Interviewer: What surface does the binder cover?

Designer: The target is a 6-phosphogluconate dehydrogenase NADP-binding domain-containing protein from an unclassified Vulcanisaeta. A strand of the 71-residue minibinder pairs with a strand of the target's sheet, while a binder helix covers the largely hydrophobic surface beside it. Every structure here is predicted, and every effect comes from comparing modelled interfaces, with nothing measured.

Interviewer: The target sequence is: MKFCIVGLGRMGRGIAVNLLGRGHVVYGYDVNKSVYQSLTNLGLRALNDASECPTDVDYVILALPTGNEVIDVLKQLHTKSTILDTTTMGIEELNEVLNTVNREGLNYLTVRLEGGPKQAE

The starting binder is: MKLLDEVPFDSDFNTPFEALMKIMQIVDKYGVKGIAIVDVTADEISIYYFEGDDEILSVLKDGKLRKYRLN

Computed backbone of the complex, before any changes:
């Protein structure tokens, strides 16, 4: 499968490493370019901005610090691919994100990962 | 609401990554579109989504997928 990951902090990096390790095609973007070196060594295809996510990916994965960053990324994505958003948000932030999702007609899942998960080993 | 259907679903996972893969399997198998809310605890995945022009609420919880008609 093909994936586009926006946000390569701890969660997004862990997802990228796991998908790459399973032989998937993974595109990734983060504002902090220092994350790219180790990930490109594993096969990550680094992007210059979120709008470069290919339209033929099977999933877009968001792992961002805040709902405002999610909104900014959603406005750049022109995709029919399903979006899995692992960003932690409060209810007010989520409502604003969902308004953007509805306005743009996106397929969007908010995924709350609670309970101190083990990283994939 | 009226329960229309109930089927078992294997929601077992050991890691957050496995939970994400299970969510993707559900999206693919059931053709989930629009907005869904997904809650992942240490040992349970819960998914809530609408279908049928928002006339049907689908709920994955406790290892079962239940569909409810909204009246």
């Amino acid at each position: 499968m093909k994936f586009c990951i926006v946000g390569l902090g701890r969660m997004g990096r862990g997802i990228a490493v796991n998908l790459l390790g399973r032989g998937h095609v993974v595109y990734g973007y983060d504002v902090n370019k220092s994350v790219y070196q180790s990930l490109t060594n594993l096969g990550l295809r680094a992007l210059n901005d979120a709008s470069e996510c290919p339209t033929d990916v099977d999933y877009v994965i968001l792992a961002l610090p805040t709902g405002n960053e999610v909104i900014d990324v959603l406005k750049q994505l022109h995709t029919k691919s399903t979006i899995l958003d692992t960003t932690t948000m409060g209810i007010e932030e989520l409502n604003e994100v969902l308004n953007t999702v509805n306005r743009e007609g996106l397929n969007y899942l908010t995924v709350r990962l609670e309970g101190g998960p083990k990283q994939a080993e | 609401m009226k329960l229309l259907d109930e089927v078992p679903f294997d929601s077992d996972f050991n890691t957050p990554f496995e939970a994400l893969m299970k969510i993707m399997q559900i999206v693919d198998k059931y053709g989930v579109k629009g907005i869904a809310i997904v809650d992942v605890t240490a040992d349970e995945i819960s998914i809530y989504y609408f279908e049928g022009d928002d006339e049907i609420l689908s709920v994955l919880k406790d290892g079962k997928l239940r569909k409810y008609r909204l009246n």

We begin with G34L. This binder loop glycine makes backbone hydrogen bonds to target N107 and Y108. What happens?

Designer: The change is predicted to be severely damaging. Leucine only grazes target Y108 and L109, the hydrogen bonds disappear, and binder V27 and V38 lose target L109. Glycine probably allows a close approach or backbone shape that leucine cannot.

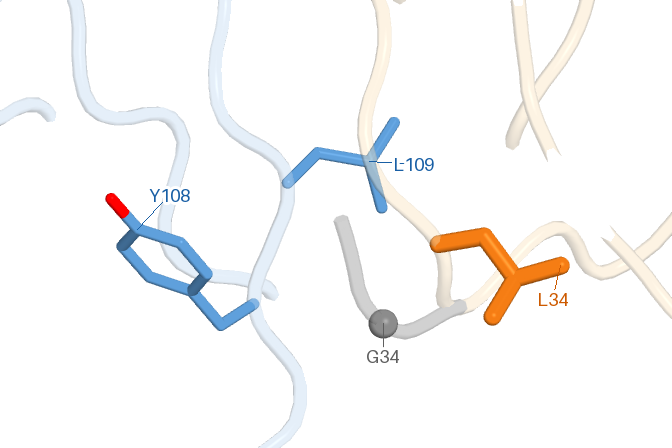
G34L near target Y108 and L109, with the old binder laid onto the new pose, the old side chain gray, the new one orange and target residues blue. The close-ups each come from a single predicted structure, whose polar contacts are dashed; the text counts only contacts that most of the models share.

Interviewer: What about M24Y+V38F? Binder M24, in the helix, contacts target F3, Y59 and L84. Binder V38, in the strand, rests on target L109 and V111 and pairs with T110 and R112.

Designer: This candidate is predicted to bind far worse, and its placement is too uncertain to describe contacts. The aromatic rings may overcrowd the interface, but neither can be blamed separately.

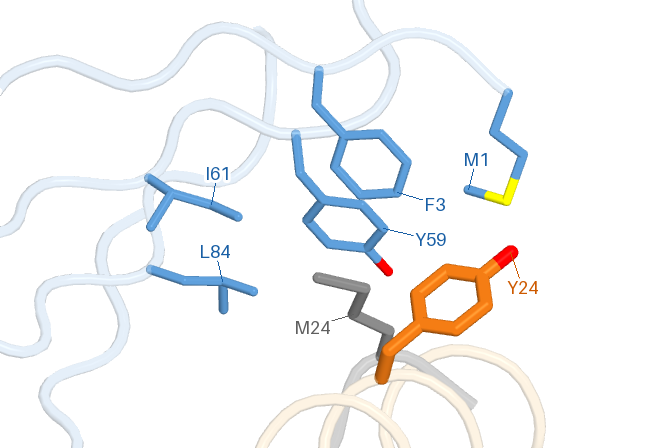
M24Y with target M1, F3, Y59, I61 and L84.

Interviewer: And V40N? This strand valine touches target L113 and forms backbone hydrogen bonds with R112 and E114.

Designer: It is predicted to be neutral, so the start remains the running best. Asparagine keeps only the bond to target E114, and the binder shifts. New hydrogen bonds, from binder D28 to target Y59 and binder G34 to target T110, may compensate.

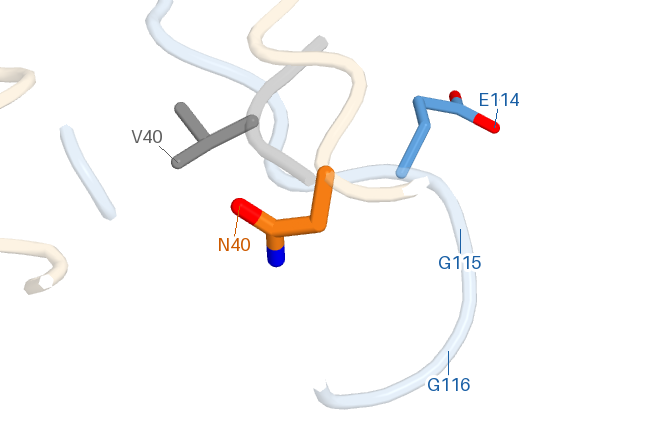
V40N with target E114, G115 and G116, the old binder laid onto the new pose.

Interviewer: Next door, binder D39 forms a salt bridge with target R112 and sits near the like-charged E114. How does D39E fare?

Designer: The longer acid is predicted to be tolerated, without gain. It loses the salt bridge and stays near target E114, suggesting that the bridge contributes little overall.

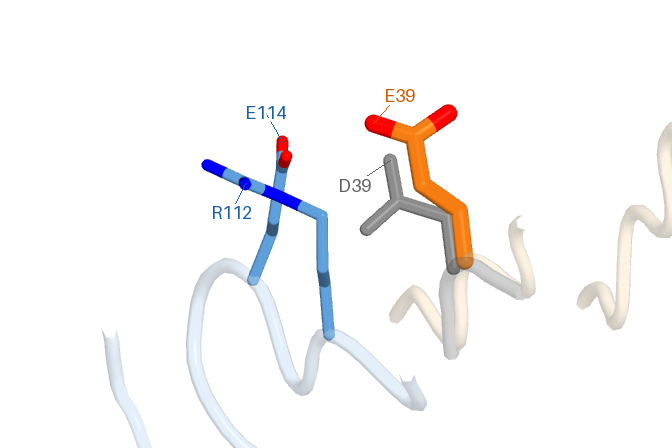
D39E with target R112 and E114.

Interviewer: In the binder helix, F17 lies against target N18, L19 and R22, and binder I23 against target V111. What does F17A+I23L do?

Designer: Together they are predicted to be very harmful. Alanine reaches only target N18, while leucine touches target L109 and V111. The binder shifts, and its G34 loses the bond to target N107. Removing the ring while reshaping the helix face may unseat it, though the effects cannot be separated.

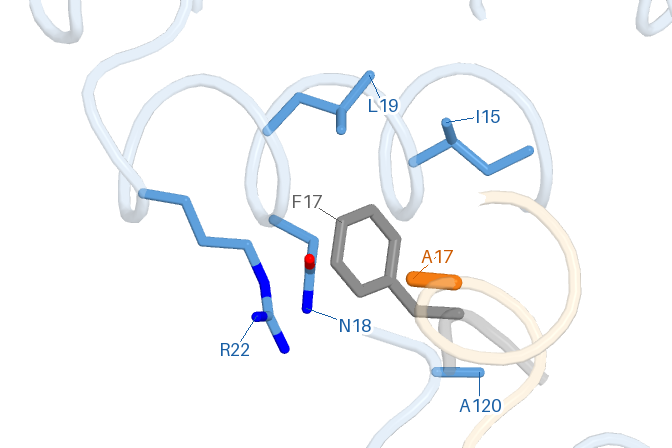
F17A with target I15, N18, L19, R22 and A120.

Interviewer: What of A36Q? This strand alanine pairs with target Y108 and T110 and touches L109.

Designer: It is predicted to be beneficial and becomes the running best. Glutamine keeps the same contacts, so they do not explain the gain. Elsewhere, binder L20 picks up target T86 and V111, and binder I23 replaces V27 against target L109. Perhaps the helix sits more snugly.

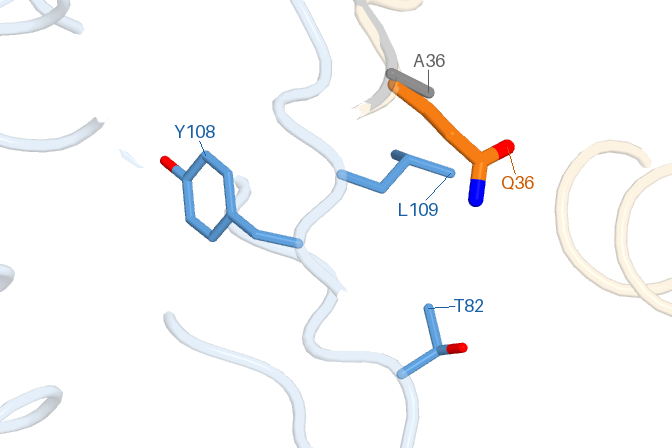
A36Q with target T82, Y108 and L109.

Interviewer: In that design, binder P16, at the start of the helix, touches target M11. What comes of P16V?

Designer: This candidate is predicted to bind better, and P16V is carried forward with A36Q. Valine keeps target M11, adds L113, P117, Q119 and A120, and makes a backbone hydrogen bond with K118. Its branched side chain and a backbone freed from proline's ring probably fit this target loop more closely.

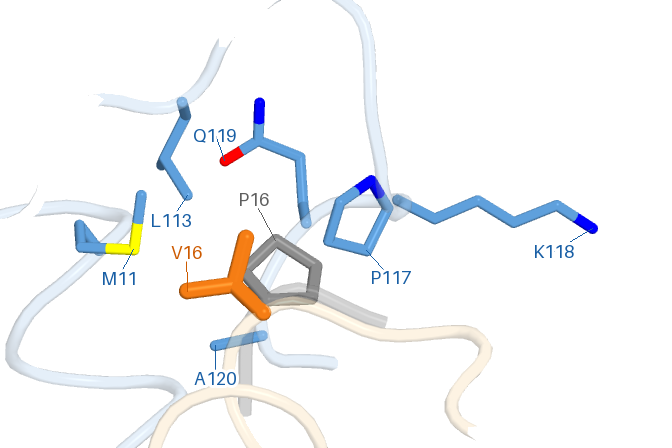
P16V with target M11, L113, P117, K118, Q119 and A120.

Interviewer: Then Q36A+F50D? Binder Q36 pairs with target Y108 and T110 and touches L109. Binder F50, on another strand, has no consistent contact with the target.

Designer: The pair is predicted to be advantageous, so the running best now differs from the start by P16V+F50D. Alanine retains glutamine's contacts, and aspartate likewise finds no lasting partner. Binder V38 gains target V111, while binder I23 loses target L109. These contacts offer no clear explanation, and neither change can take the credit alone.

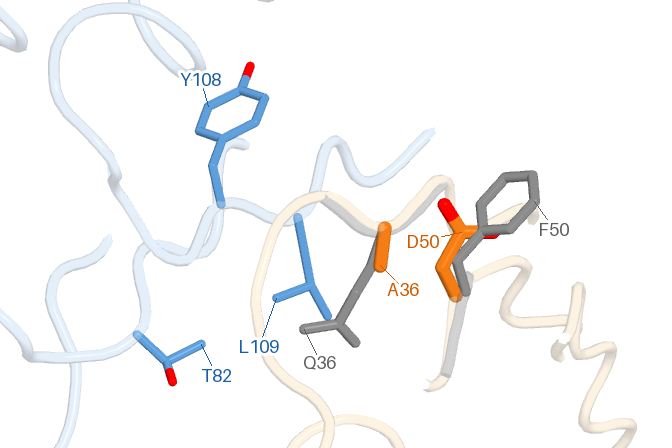
Q36A+F50D with target T82, Y108 and L109.

Interviewer: Binder F17 now spans target I15, N18, L19, R22 and A120. What happens with F17N?

Designer: The swap is predicted to be harmless, but is not kept. Asparagine touches and hydrogen-bonds to target N18. On this partly polar patch, that bond may offset the lost packing.

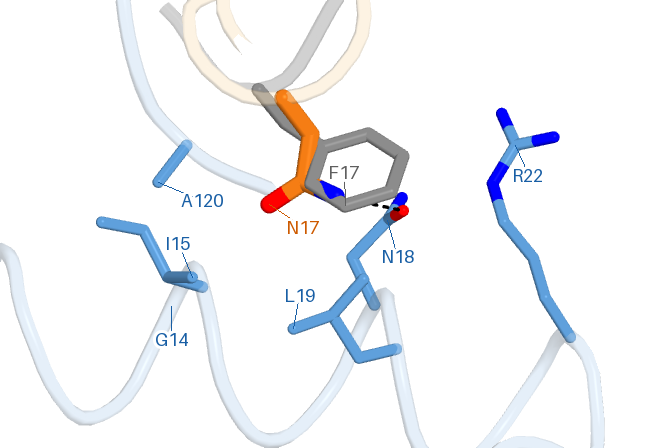
F17N with target G14, I15, N18, L19, R22 and A120.

Interviewer: How about K33Q+V38Q? Binder K33, in a loop, brushes target N107. Binder V38 covers target L109 and V111 while pairing with T110 and R112.

Designer: That combination is predicted to be strongly deleterious. Binder Q33 still brushes target N107, and binder Q38 keeps the pairing and target L109 but loses V111. Binder N14 and V16 also lose their backbone bonds to target K118. A polar amide on a hydrophobic patch is the likelier cause, although V38Q is not isolated.

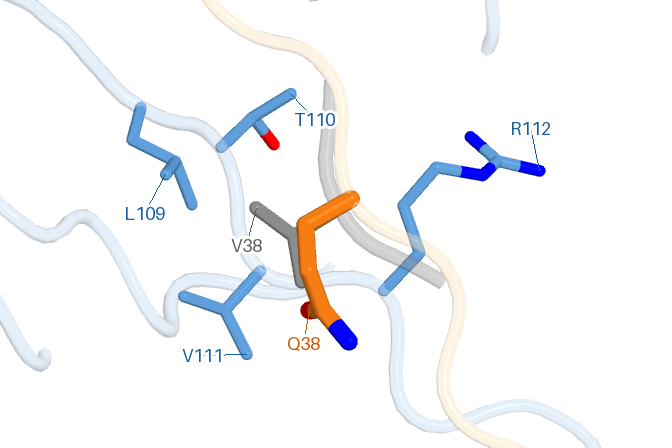
V38Q with target L109, T110, V111 and R112.

Interviewer: Binder D28, in the helix, only just reaches target Y59. What does D28E do?

Designer: It is predicted to be neutral, and the running best stands. Glutamate hydrogen-bonds to target Y59, but that bond may merely replace one with water.

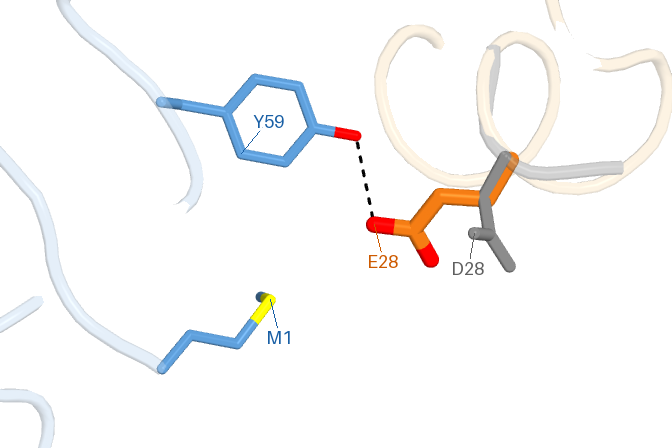
D28E with target M1 and Y59.

Interviewer: And I23V, where the binder's isoleucine leans on target V111?

Designer: Valine is predicted to be tolerated, with no advantage. It only skims target L84 and L109, and the backbone bonds to target K118 disappear. Neither those bonds nor isoleucine's extra reach seems essential.

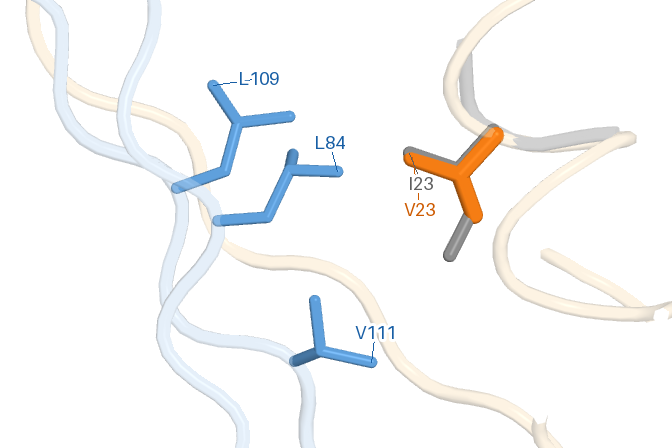
I23V with target L84, L109 and V111.

Interviewer: What about L20K+V40L? Binder L20, in the helix, sits against target I15, T86 and V111. Binder V40 touches target L113 and P117 and pairs with R112 and E114.

Designer: This candidate is predicted to bind much worse. Lysine contacts target L84 and T86, giving up I15 and V111. Leucine keeps the pairing and touches target V111 and L113, while binder V16 loses target M11 and K118. Placing a charge among hydrophobic residues is a plausible cause, but V40L may contribute.

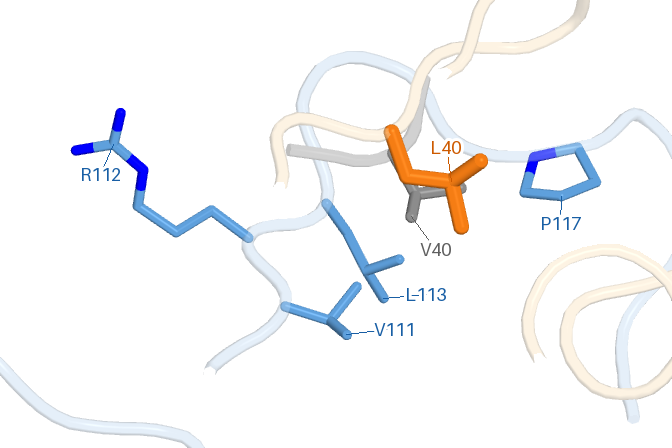
V40L with target V111, R112, L113 and P117.

Interviewer: Back at binder F17, over target I15, N18, L19, R22 and A120, how does F17Y fare?

Designer: Tyrosine is predicted to be harmless, leaving the running best unchanged. It keeps target N18, L19 and R22 and adds a hydrogen bond to R22. Again, a polar contact seems to balance reduced packing.

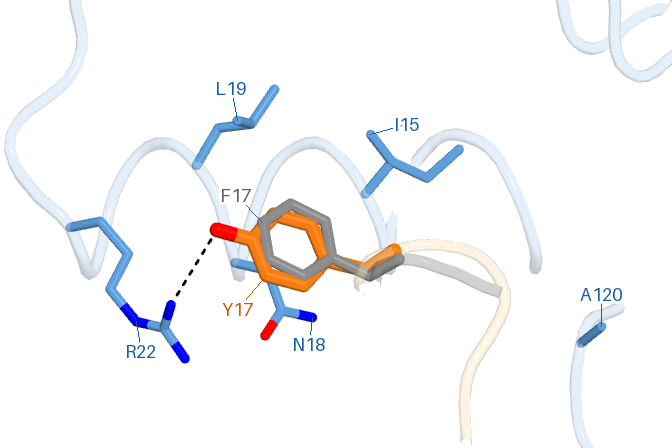
F17Y with target I15, N18, L19, R22 and A120.

Interviewer: And N14D+I23V? Binder N14, in a loop, makes a backbone hydrogen bond with target K118, and binder I23 touches target V111.

Designer: The two together are predicted to be neutral and are not kept. Aspartate preserves the bond, presumably because it depends on the backbone. Valine again makes only glancing contact with target L84 and L109.

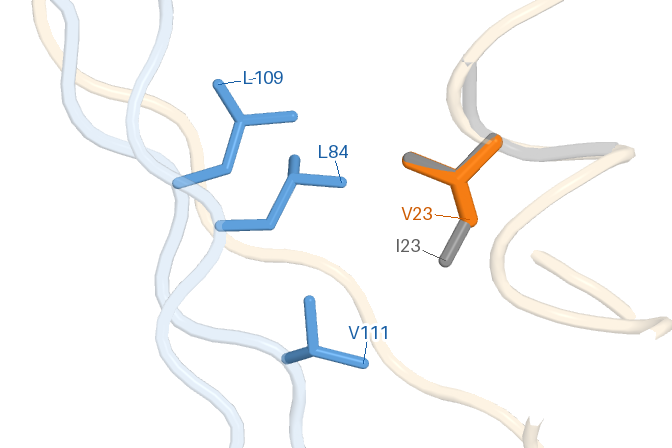
I23V with target L84, L109 and V111.

Interviewer: What does A36G do? The binder's alanine pairs with target Y108 and T110 and rests on L109.

Designer: It is predicted to be tolerated, without improvement. Glycine loses target L109 but keeps the pairing. Since glutamine and alanine keep it too, the backbone appears to do most of the work here.

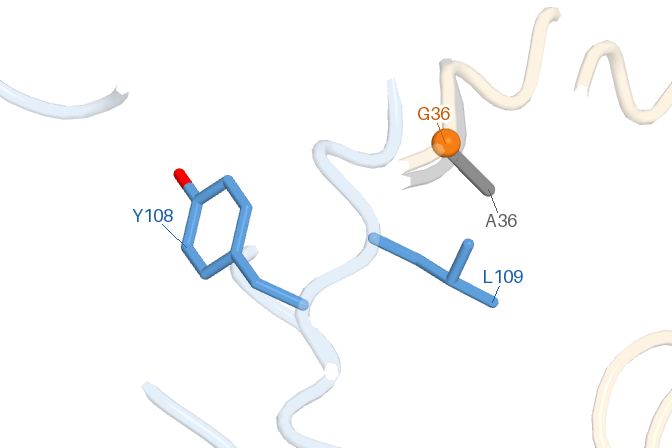
A36G with target Y108 and L109.

Interviewer: Which design is best overall?

Designer: The one carrying P16V+F50D, with position 36 back at alanine. It is predicted to bind far better than the start, and its interface is modelled with confidence. Its sequence is: MKLLDEVPFDSDFNTVFEALMKIMQIVDKYGVKGIAIVDVTADEISIYYDEGDDEILSVLKDGKLRKYRLN

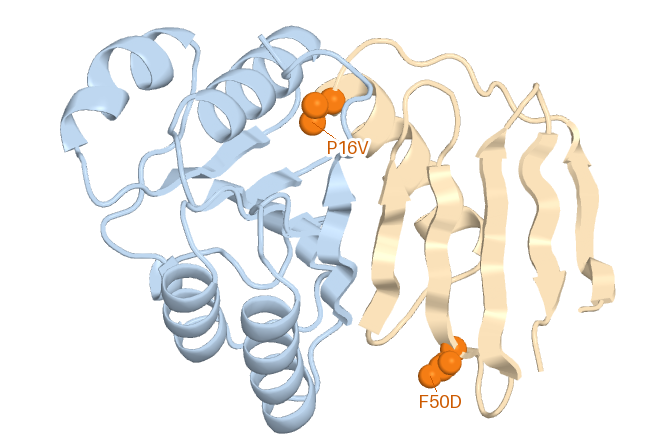
The whole final complex, with the target pale blue, the binder pale orange and the side chains changed by P16V+F50D as orange spheres.

Interviewer: So what does this target want from a binder?

Designer: The predictions favor an unbroken backbone pairing from binder positions 34, 36, 38 and 40 to target Y108, T110, R112 and E114. They favor glycine at binder position 34 and, less certainly, a compact hydrophobic residue at 38, while 36 and 40 are more forgiving.

On the binder helix, they favor valine over proline at 16, against the target loop. Hydrophobic L20 and M24 look worth keeping, though that evidence comes from paired changes, as does the support for D50. Binder position 17 accepts an aromatic ring or a hydrogen-bonding asparagine, and 23 accepts isoleucine or valine. Extra side-chain hydrogen bonds bring no predicted gain.

The predictions argue against leucine at binder position 34. They also disfavor the combinations that put a charge at 20, an amide at 38, aromatic rings at 24 and 38, or alanine at 17 alongside leucine at 23.